# A nanobody against a UspA domain-containing protein

A phenylalanine in a loop of a UspA domain-containing protein from Eubacteriales offers its ring to a cluster of nanobody side chains. This loop, a nearby helix and an adjoining strand form the target site. All structures and binding effects here come from computation, not measurement.

Target sequence: MKKRKVLIPIDGSEKSLESLKYLKEYYSPEKVEIILLHVREIVFIDGMSVSDELRDAELIGKRILDKASSLIEEYDCKCEFLFGYAADEILNYAEENDIDVIVMAKNTQKKFVALVGSVTAHVAKKTKCTLVIVPEV

Starting nanobody sequence: QVQLQESGGGLVQAGGSLRLSCAASGSDSRVFVMGWYRQAPGKQRELVAVIFAGQTYYADSVKGRFTISRDNAKNTVYLQMDSLRPEDTAVYYCNAYGYDGSLEEYWGQGTQVTVSS

Computed backbone of the complex, before any changes:
């Protein structure tokens, strides 16, 4: 029996972690392989050390993934950390790794009050695999 | 291992232009941030420009005069320097970061830019 590969982008917000509760309700551990993906975009501002920003981003990203993976210990889970634009890296990862399903939160950021976040909308327009969008709770 | 090779430095009169190039080579060229720093005699090394995923940032002293760009196919970053001033005189260093489970930092050996008045 072939396990489904499920990609779950995590951005560190509590809303993005709600995708893991959905996973537990609808996917049995023995039927799926989980990839938790955190993509870090870097914004350069005055007075910032590039090396310090990248090091801090790596530290924070690894902590986000460690927290997320601790919530799904019963699953076969792999953590991936990447630098880049989130939508692009999600799409590239999914194609390169034969991902069957992407599970994303609908909107994980407060400043974008539209119905769907820009990352989620971009992925929805471009992905070739099944996309599950988890509503805000 | 990534190696960075700068080129394009030299002597130019004030108001002139130069274009610096920096090629990244190596068996694992997964660099995602590339940039330019400079160091004038007696001063600390300072950021000039950086590029990440198409996003660019410039030090205030060079905004509107310098343009950073990247050719991902050649793994090469460029610094187009226009309207050069004597205070732009420095050694210019290429810098890059790669990621392969840990953050790796790379530096070139530097290229001299001298702007005469």
């Amino acid at each position: 029996m072939k396990k489904r590969k499920v990609l779950i982008p995590i951005d560190g917000s509590e809303k993005s972690l709600e995708s893991l509760k959905y996973l537990k309700e609808y996917y049995s551990p023995e039927k799926v392989e989980i990839i938790l993906l955190h993509v870090r975009e870097i914004v350069f501002i005055d007075g910032m050390s590039v090396s310090d920003e990248l090091r801090d981003a790596e530290l924070i990203g690894k902590r986000i993934l460690d927290k997320a993976s601790s919530l799904i210990e019963e699953y076969d889970c792999k953590c991936e950390f990447l630098f880049g634009y989130a939508a692009d890296e999600i799409l590239n990862y999914a194609e390169e790794n034969d991902i069957d399903v992407i599970v994303m939160a609908k909107n994980t950021q407060k400043k974008f009050v539209a119905l769907v976040g820009s990352v989620t909308a971009h992925v929805a327009k471009k992905t070739k695999c099944t996309l599950v969008i988890v509503p805000e709770v | 291992q990534v190696q960075l090779q700068e080129s394009g430095g030299g002597l130019v009169q004030a108001g002139g232009s130069l274009r610096l190039s920096c090629a990244a080579s190596g068996s694992d060229s997964r660099v995602f941030v590339m940039g330019w720093y400079r160091q004038a005699p007696g001063k600390q090394r300072e950021l000039v420009a950086v590029i990440f995923a198409g996003q660019t940032y410039y030090a205030d002293s060079v905004k509107g005069r310098f343009t950073i760009s990247r050719d991902n196919a050649k793994n090469t970053v460029y610094l187009q320097m226009d309207s050069l001033r004597p205070e732009d005189t420095a050694v210019y260093y290429c810098n890059a970061y790669g990621y392969d489970g840990s953050l790796e930092e790379y530096w070139g050996q530097g290229t001299q830019v001298t702007v005469s008045s």

Residues are numbered sequentially along each chain, not by an antibody scheme. The binder's CDR2 surrounds that phenylalanine, target Phe44, while CDR1 and CDR3 meet the helix and strand. Each variant is built on and compared with the working design, the best so far.

## CDR3 along the helix and strand

L103K makes predicted binding much weaker. The binder's Leu103, in CDR3, packs against target Leu54 and Arg55, but with lysine the complex has no reliable pose. Losing hydrophobic packing is a plausible cause, perhaps worsened by a positive charge near the arginine.

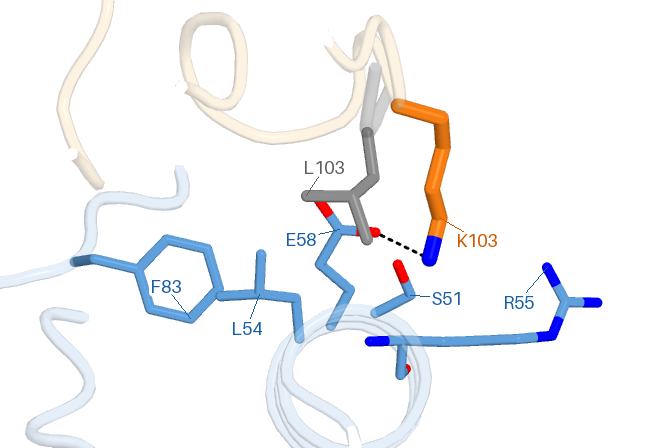
L103K near target Leu54 and Arg55, with the old side chain gray, the new one orange and target residues blue. The close-ups each come from a single predicted structure, whose polar contacts are dashed; the text goes by what most predictions agree on, which may be fewer bonds.

Introducing Y99A sharply lowers predicted affinity. The binder's Tyr99, also in CDR3, bridges helix and strand: it hydrogen-bonds to target Glu58 and Lys62 and packs against Glu58, Phe81 and Phe83. Alanine is too small to span that gap, which may explain why no convincing pose emerges.

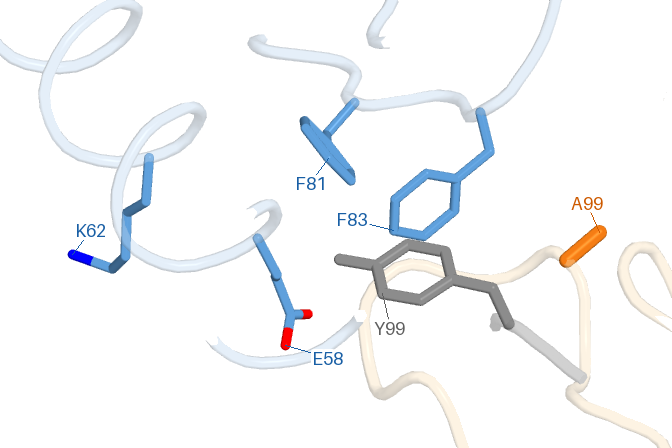
Y99A beside target Glu58, Lys62, Phe81 and Phe83.

With S102H, computed binding stays about level. The binder's Ser102 only grazes target Glu58, and histidine brushes Glu58 and Lys62 just as lightly. This CDR3 position seems peripheral, and the working design keeps serine.

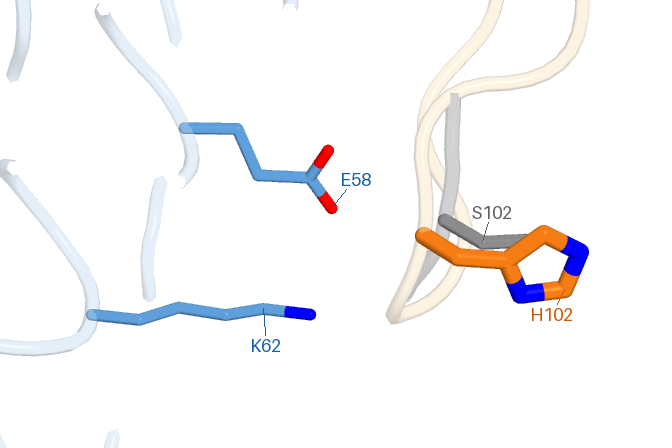
S102H near target Glu58 and Lys62.

Y57F, Y97P and Y99P together are a large predicted regression, with no dependable pose. The binder's Tyr57, in CDR2, packs on target Phe44, Ile45 and Asp46, and phenylalanine cannot keep its hydrogen bond to Asp46. The prolines remove Tyr99's bridge and Tyr97's packing on target Val50, Ser51 and Leu54, and may also distort CDR3. Their separate effects are unknown.

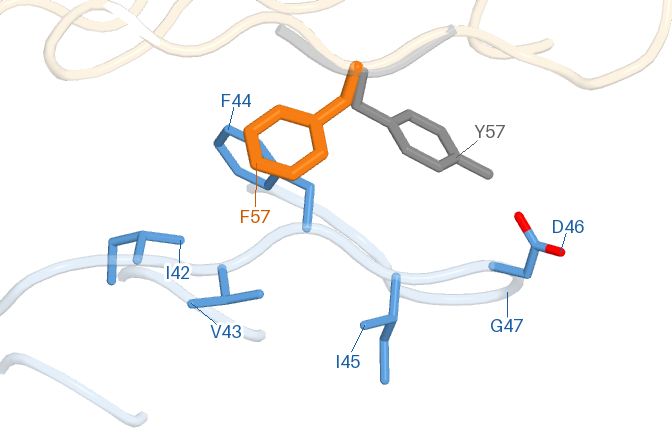
Y57F, laid onto the earlier design's pose, beside target Phe44, Ile45 and Asp46.

Y99L greatly weakens modelled binding, and the binder's placement becomes uncertain. Leucine is hydrophobic but lacks both the flat ring that meets target Phe81 and Phe83 and the hydroxyl suited to Glu58 and Lys62. Hydrophobicity alone appears insufficient here.

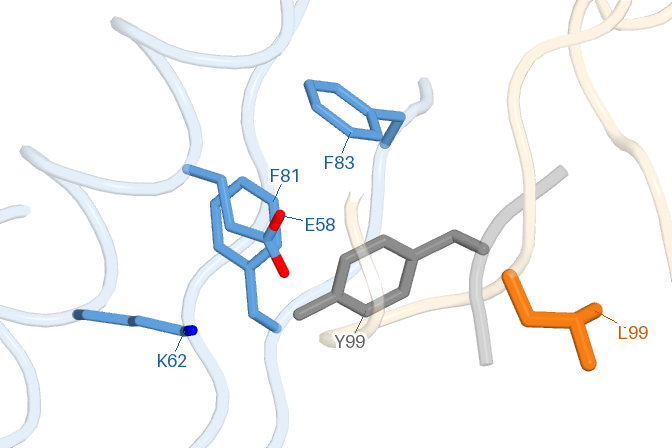
Y99L among target Glu58, Lys62, Phe81 and Phe83.

## CDR1 and its neighbors at the center of the site

Introducing F32W lowers predicted affinity. The binder's Phe32, in CDR1, touches target Leu54 and Phe83, whereas tryptophan leaves Leu54 and lies against Leu82 and Phe83. Elsewhere, binder Phe52 loses its packing on target Glu41, binder Gln55 its hydrogen bond to the Phe44 backbone, and binder Tyr99 its bond to Glu58. The larger ring probably nudges the whole interface out of register.

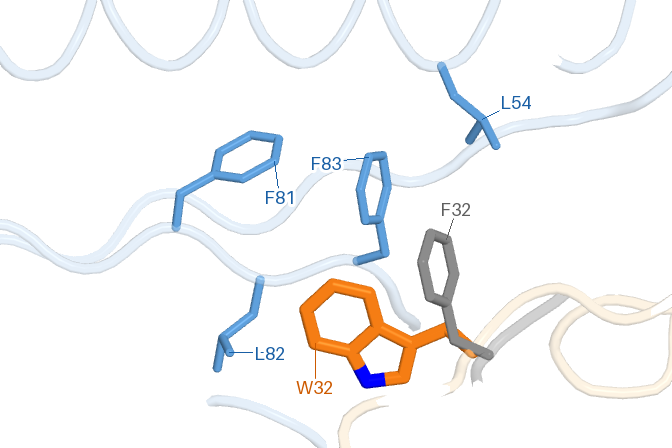
F32W beside target Leu54, Leu82 and Phe83.

With F32W, V50A and G101M combined, computed binding falls steeply and no pose is trustworthy. Besides enlarging the CDR1 ring, this variant trims the binder's Val50, which packs on target Phe44. It also adds a side chain at binder Gly101, whose backbone hydrogen-bonds to target Lys62. Each could contribute.

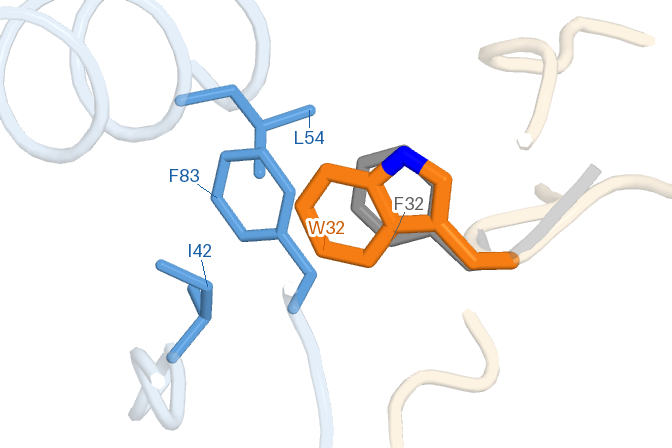
F32W, laid onto the earlier design's pose, near target Ile42, Leu54 and Phe83.

V33G brings essentially no predicted change and is not kept. The binder's Val33 packs on target Leu54, while glycine makes no lasting contact. Binder Phe52 trades target Glu41, Phe83 and Gly84 for Val50 and Leu54, and binder Glu105 gains a hydrogen bond to target Ser51. This repacking seems to compensate.

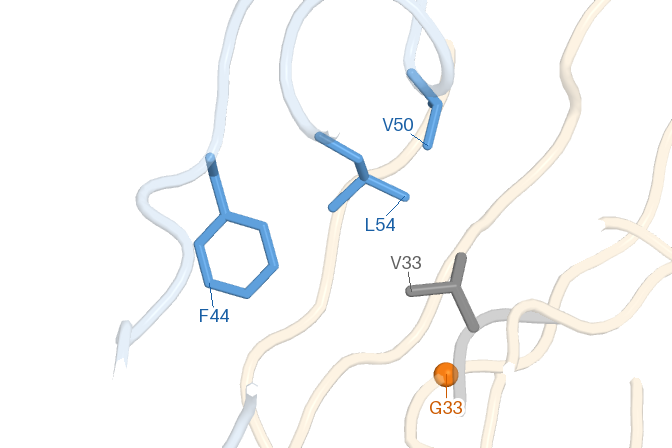
V33G near target Phe44, Val50 and Leu54.

F52M leaves modelled binding about the same, so phenylalanine stays. The binder's Phe52, in CDR2, rests against target Glu41, Ile42, Phe44, Phe83 and Gly84. Methionine keeps only Ile42, Phe44 and Phe83, suggesting that a flexible nonpolar chain can cover the hydrophobic heart of this patch adequately.

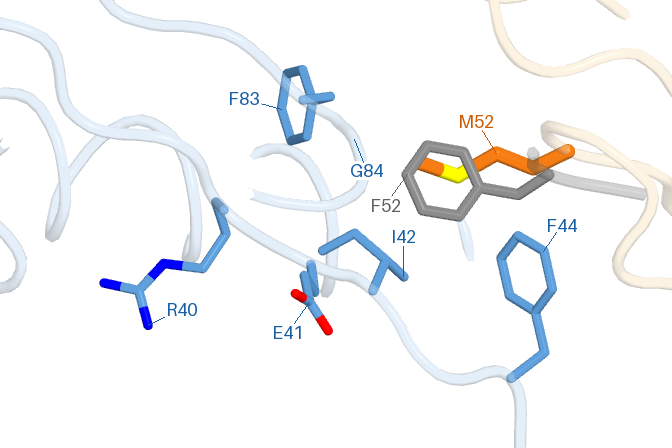
F52M among target Glu41, Ile42, Phe44, Phe83 and Gly84.

Introducing F32P, V33I and L103K lowers predicted affinity drastically, leaving no settled pose. All three replaced binder residues pack on target Leu54, and proline also removes the ring against Phe83. Since L103K is damaging alone, the result says little about the CDR1 substitutions.

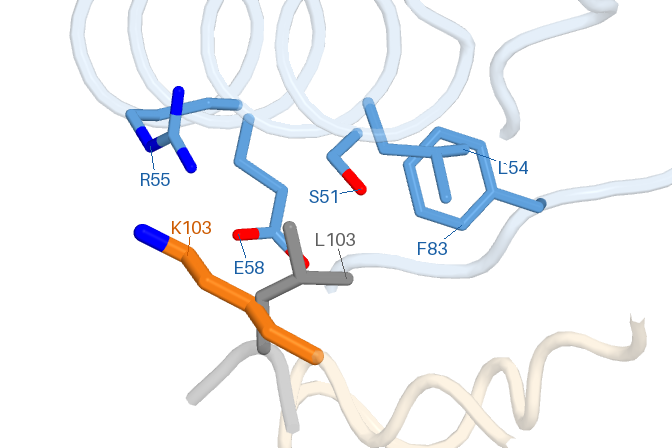
L103K near target Leu54, Arg55 and Glu58.

## The CDR3 turn and the CDR2 contacts

With G101L, computed binding is far weaker and the pose is unresolved. The binder's Gly101 meets target Lys62 through its backbone. Glycine permits tight turns and close approaches, so a bulky side chain may crowd the target or change the loop's shape.

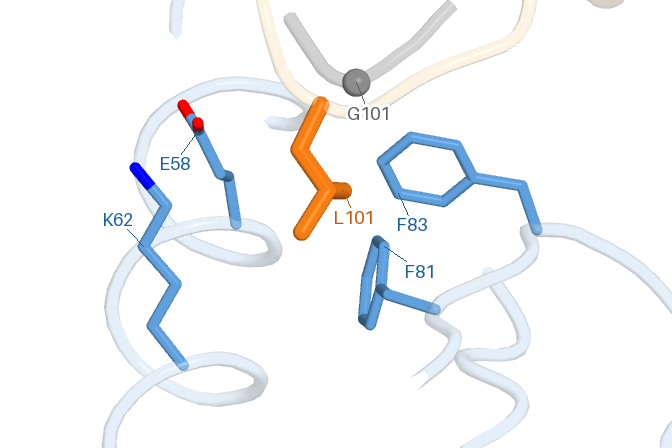
G101L near target Glu58, Lys62 and Phe81.

Y99L, S102A and E105A together are a major predicted setback, again without a reliable pose. The binder's Ser102 and Glu105 only skim target Glu58 and Ser51, respectively. Replacing Tyr99 with leucine is already enough for such a loss, and the alanines do not rescue it.

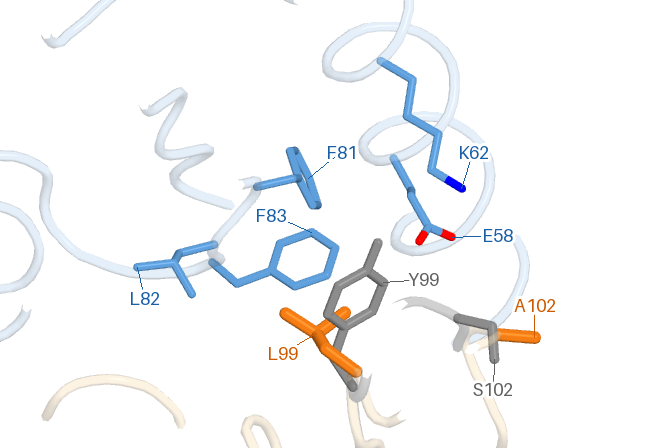
Y99L and S102A near target Glu58, Lys62, Phe81 and Phe83.

F52Y, Y57F and Y99N make predicted binding much weaker, despite new hydrogen bonds. Binder Tyr52 bonds to the backbone of target Ile42 and Gly84 but no longer packs on Glu41 or Phe83. Binder Phe57 retains only target Phe44. Binder Asn99 leaves the helix and Phe81, packing on target Leu82 and Phe83 and bonding to the Phe83 backbone.

Binder Val33 gains contact with target Phe44, but the binder's Gln55 and Gly101 lose their hydrogen bonds to the target. The new interactions apparently cannot replace the old arrangement.

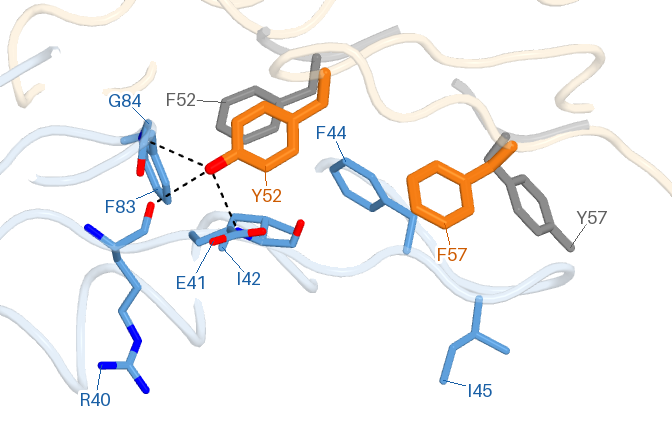
F52Y and Y57F beside target Ile42, Phe44, Ile45 and Gly84.

Introducing F32L, Y99F and L103D cuts predicted affinity severely, and no credible pose remains. The binder loses its CDR1 ring against target Leu54 and Phe83, its Tyr99 hydroxyl and its Leu103 side chain. Aspartate might seem to suit target Arg55, but it cannot reproduce leucine's packing on Leu54. No single substitution can be blamed.

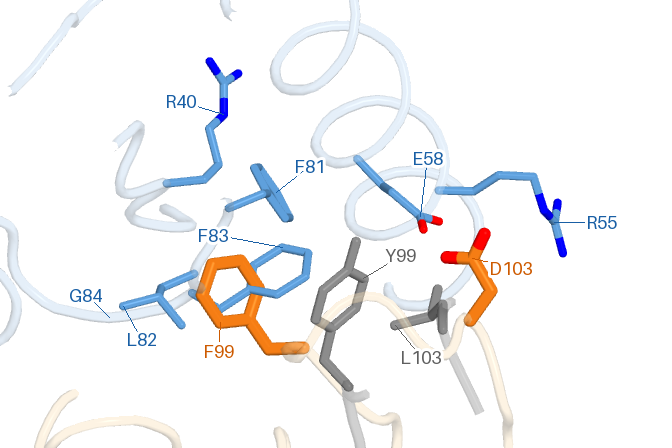
Y99F and L103D, laid onto the earlier design's pose, near target Arg55, Glu58, Phe81 and Phe83.

## The target's tyrosine loop and helix face

With F52W, G54D and Y97F, computed binding rises, and this variant becomes the working design. Binder Trp52 keeps target Glu41, Ile42, Phe44 and Gly84 while exchanging Phe83 for Tyr85. Binder Asp54 hydrogen-bonds to Tyr85, where glycine had no stable contact. Binder Phe97 covers target Val50, Ser51 and Leu54 just as tyrosine did.

The binder's Phe32 also gains target Ile42. Binder Gln55 gains a hydrogen bond to Tyr85 and loses the one to the Phe44 backbone, while binder Ala53 loses its backbone bond to Tyr85. Fuller engagement of Tyr85 is a plausible explanation, though the credit belongs to the substitutions jointly.

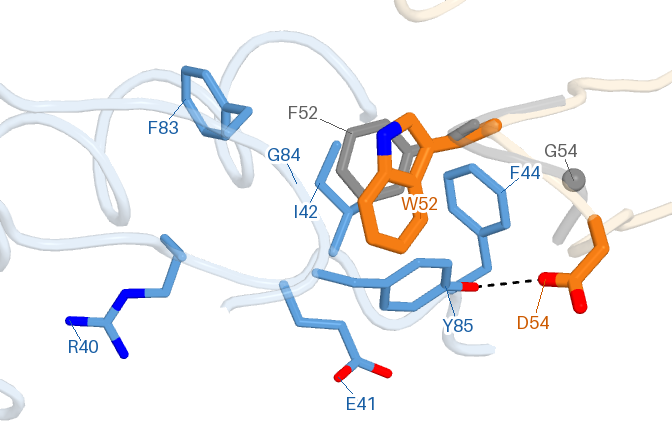
F52W and G54D beside target Ile42, Phe44, Gly84 and Tyr85.

Y99F, G101L and E105L are a large predicted step back, with no well-defined pose. In this working design, binder Tyr99 packs on target Glu58, Phe81 and Phe83 without steady hydrogen bonds, and binder Glu105 lightly touches target Ser51 and Arg55. G101L, harmful alone earlier, may again disrupt the backbone contact with target Lys62, so the effect of Y99F remains open.

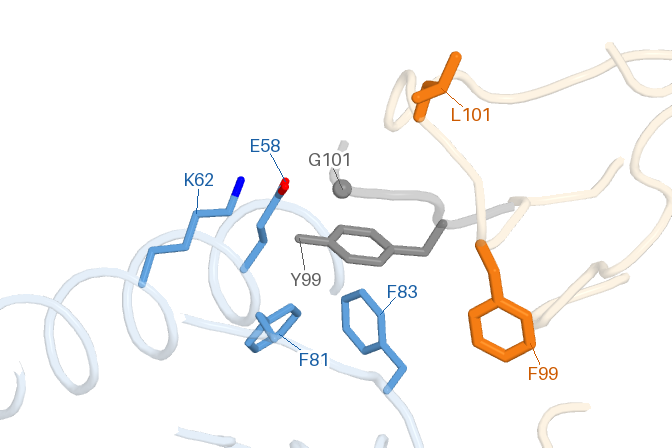
Y99F and G101L, laid onto the earlier design's pose, near target Glu58, Lys62, Phe81 and Phe83.

A53K makes predicted binding stronger and joins the working design. The binder's Ala53, in CDR2, now only grazes target Tyr85, whereas lysine packs against it, probably through its long hydrocarbon stem. Target Glu89 is nearby, but no salt bridge to it is seen. The gain comes even though binder Phe32 loses contact with target Leu54.

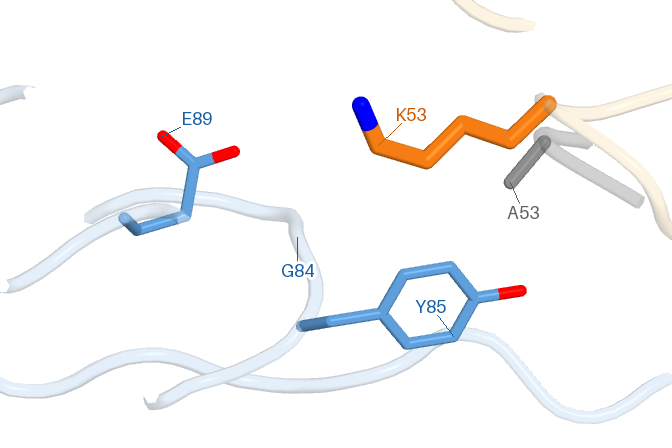
A53K near target Gly84, Tyr85 and Glu89.

## The whole interface

The best design carries F52W, A53K, G54D and Y97F. It is predicted to bind far better than the starting nanobody, with a confidently modelled interface.

Final nanobody sequence: QVQLQESGGGLVQAGGSLRLSCAASGSDSRVFVMGWYRQAPGKQRELVAVIWKDQTYYADSVKGRFTISRDNAKNTVYLQMDSLRPEDTAVYYCNAFGYDGSLEEYWGQGTQVTVSS

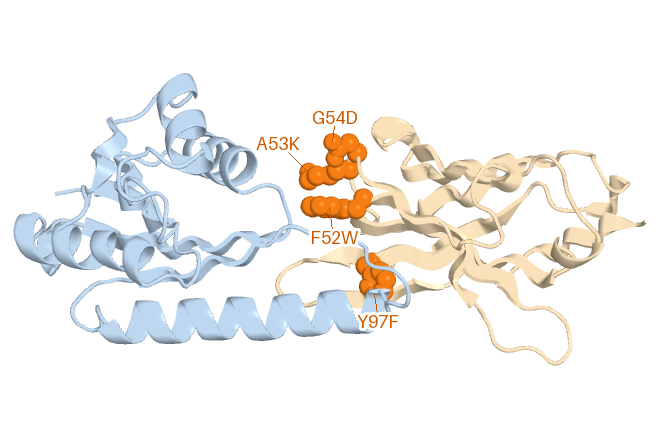
The final complex, with the target pale blue, the binder pale orange and side chains that differ from the start as orange spheres.

Along the target's loops, the predictions favor a large nonpolar side chain at binder position 52 against Ile42 and Phe44, with binder Val50, Gln55 and Tyr57 also meeting Phe44. Target Tyr85 takes both packing, from binder Trp52 and Lys53, and hydrogen bonds, from binder Asp54 and Gln55.

Across the helix and strand, they favor binder Tyr99 between target Glu58, Phe81 and Phe83, and Gly101 presenting its backbone to Lys62. Binder Phe32 rests on target Ile42 and Phe83, while binder Phe97 and Leu103 cover target Leu54. Binder Glu105 forms a salt bridge with target Arg55 in the final model, although its value is never tested alone.

Binder positions 33 and 102 appear more forgiving. The predictions argue against small or aliphatic replacements for Tyr99, bulk at 101, lysine at 103 and tryptophan at 32.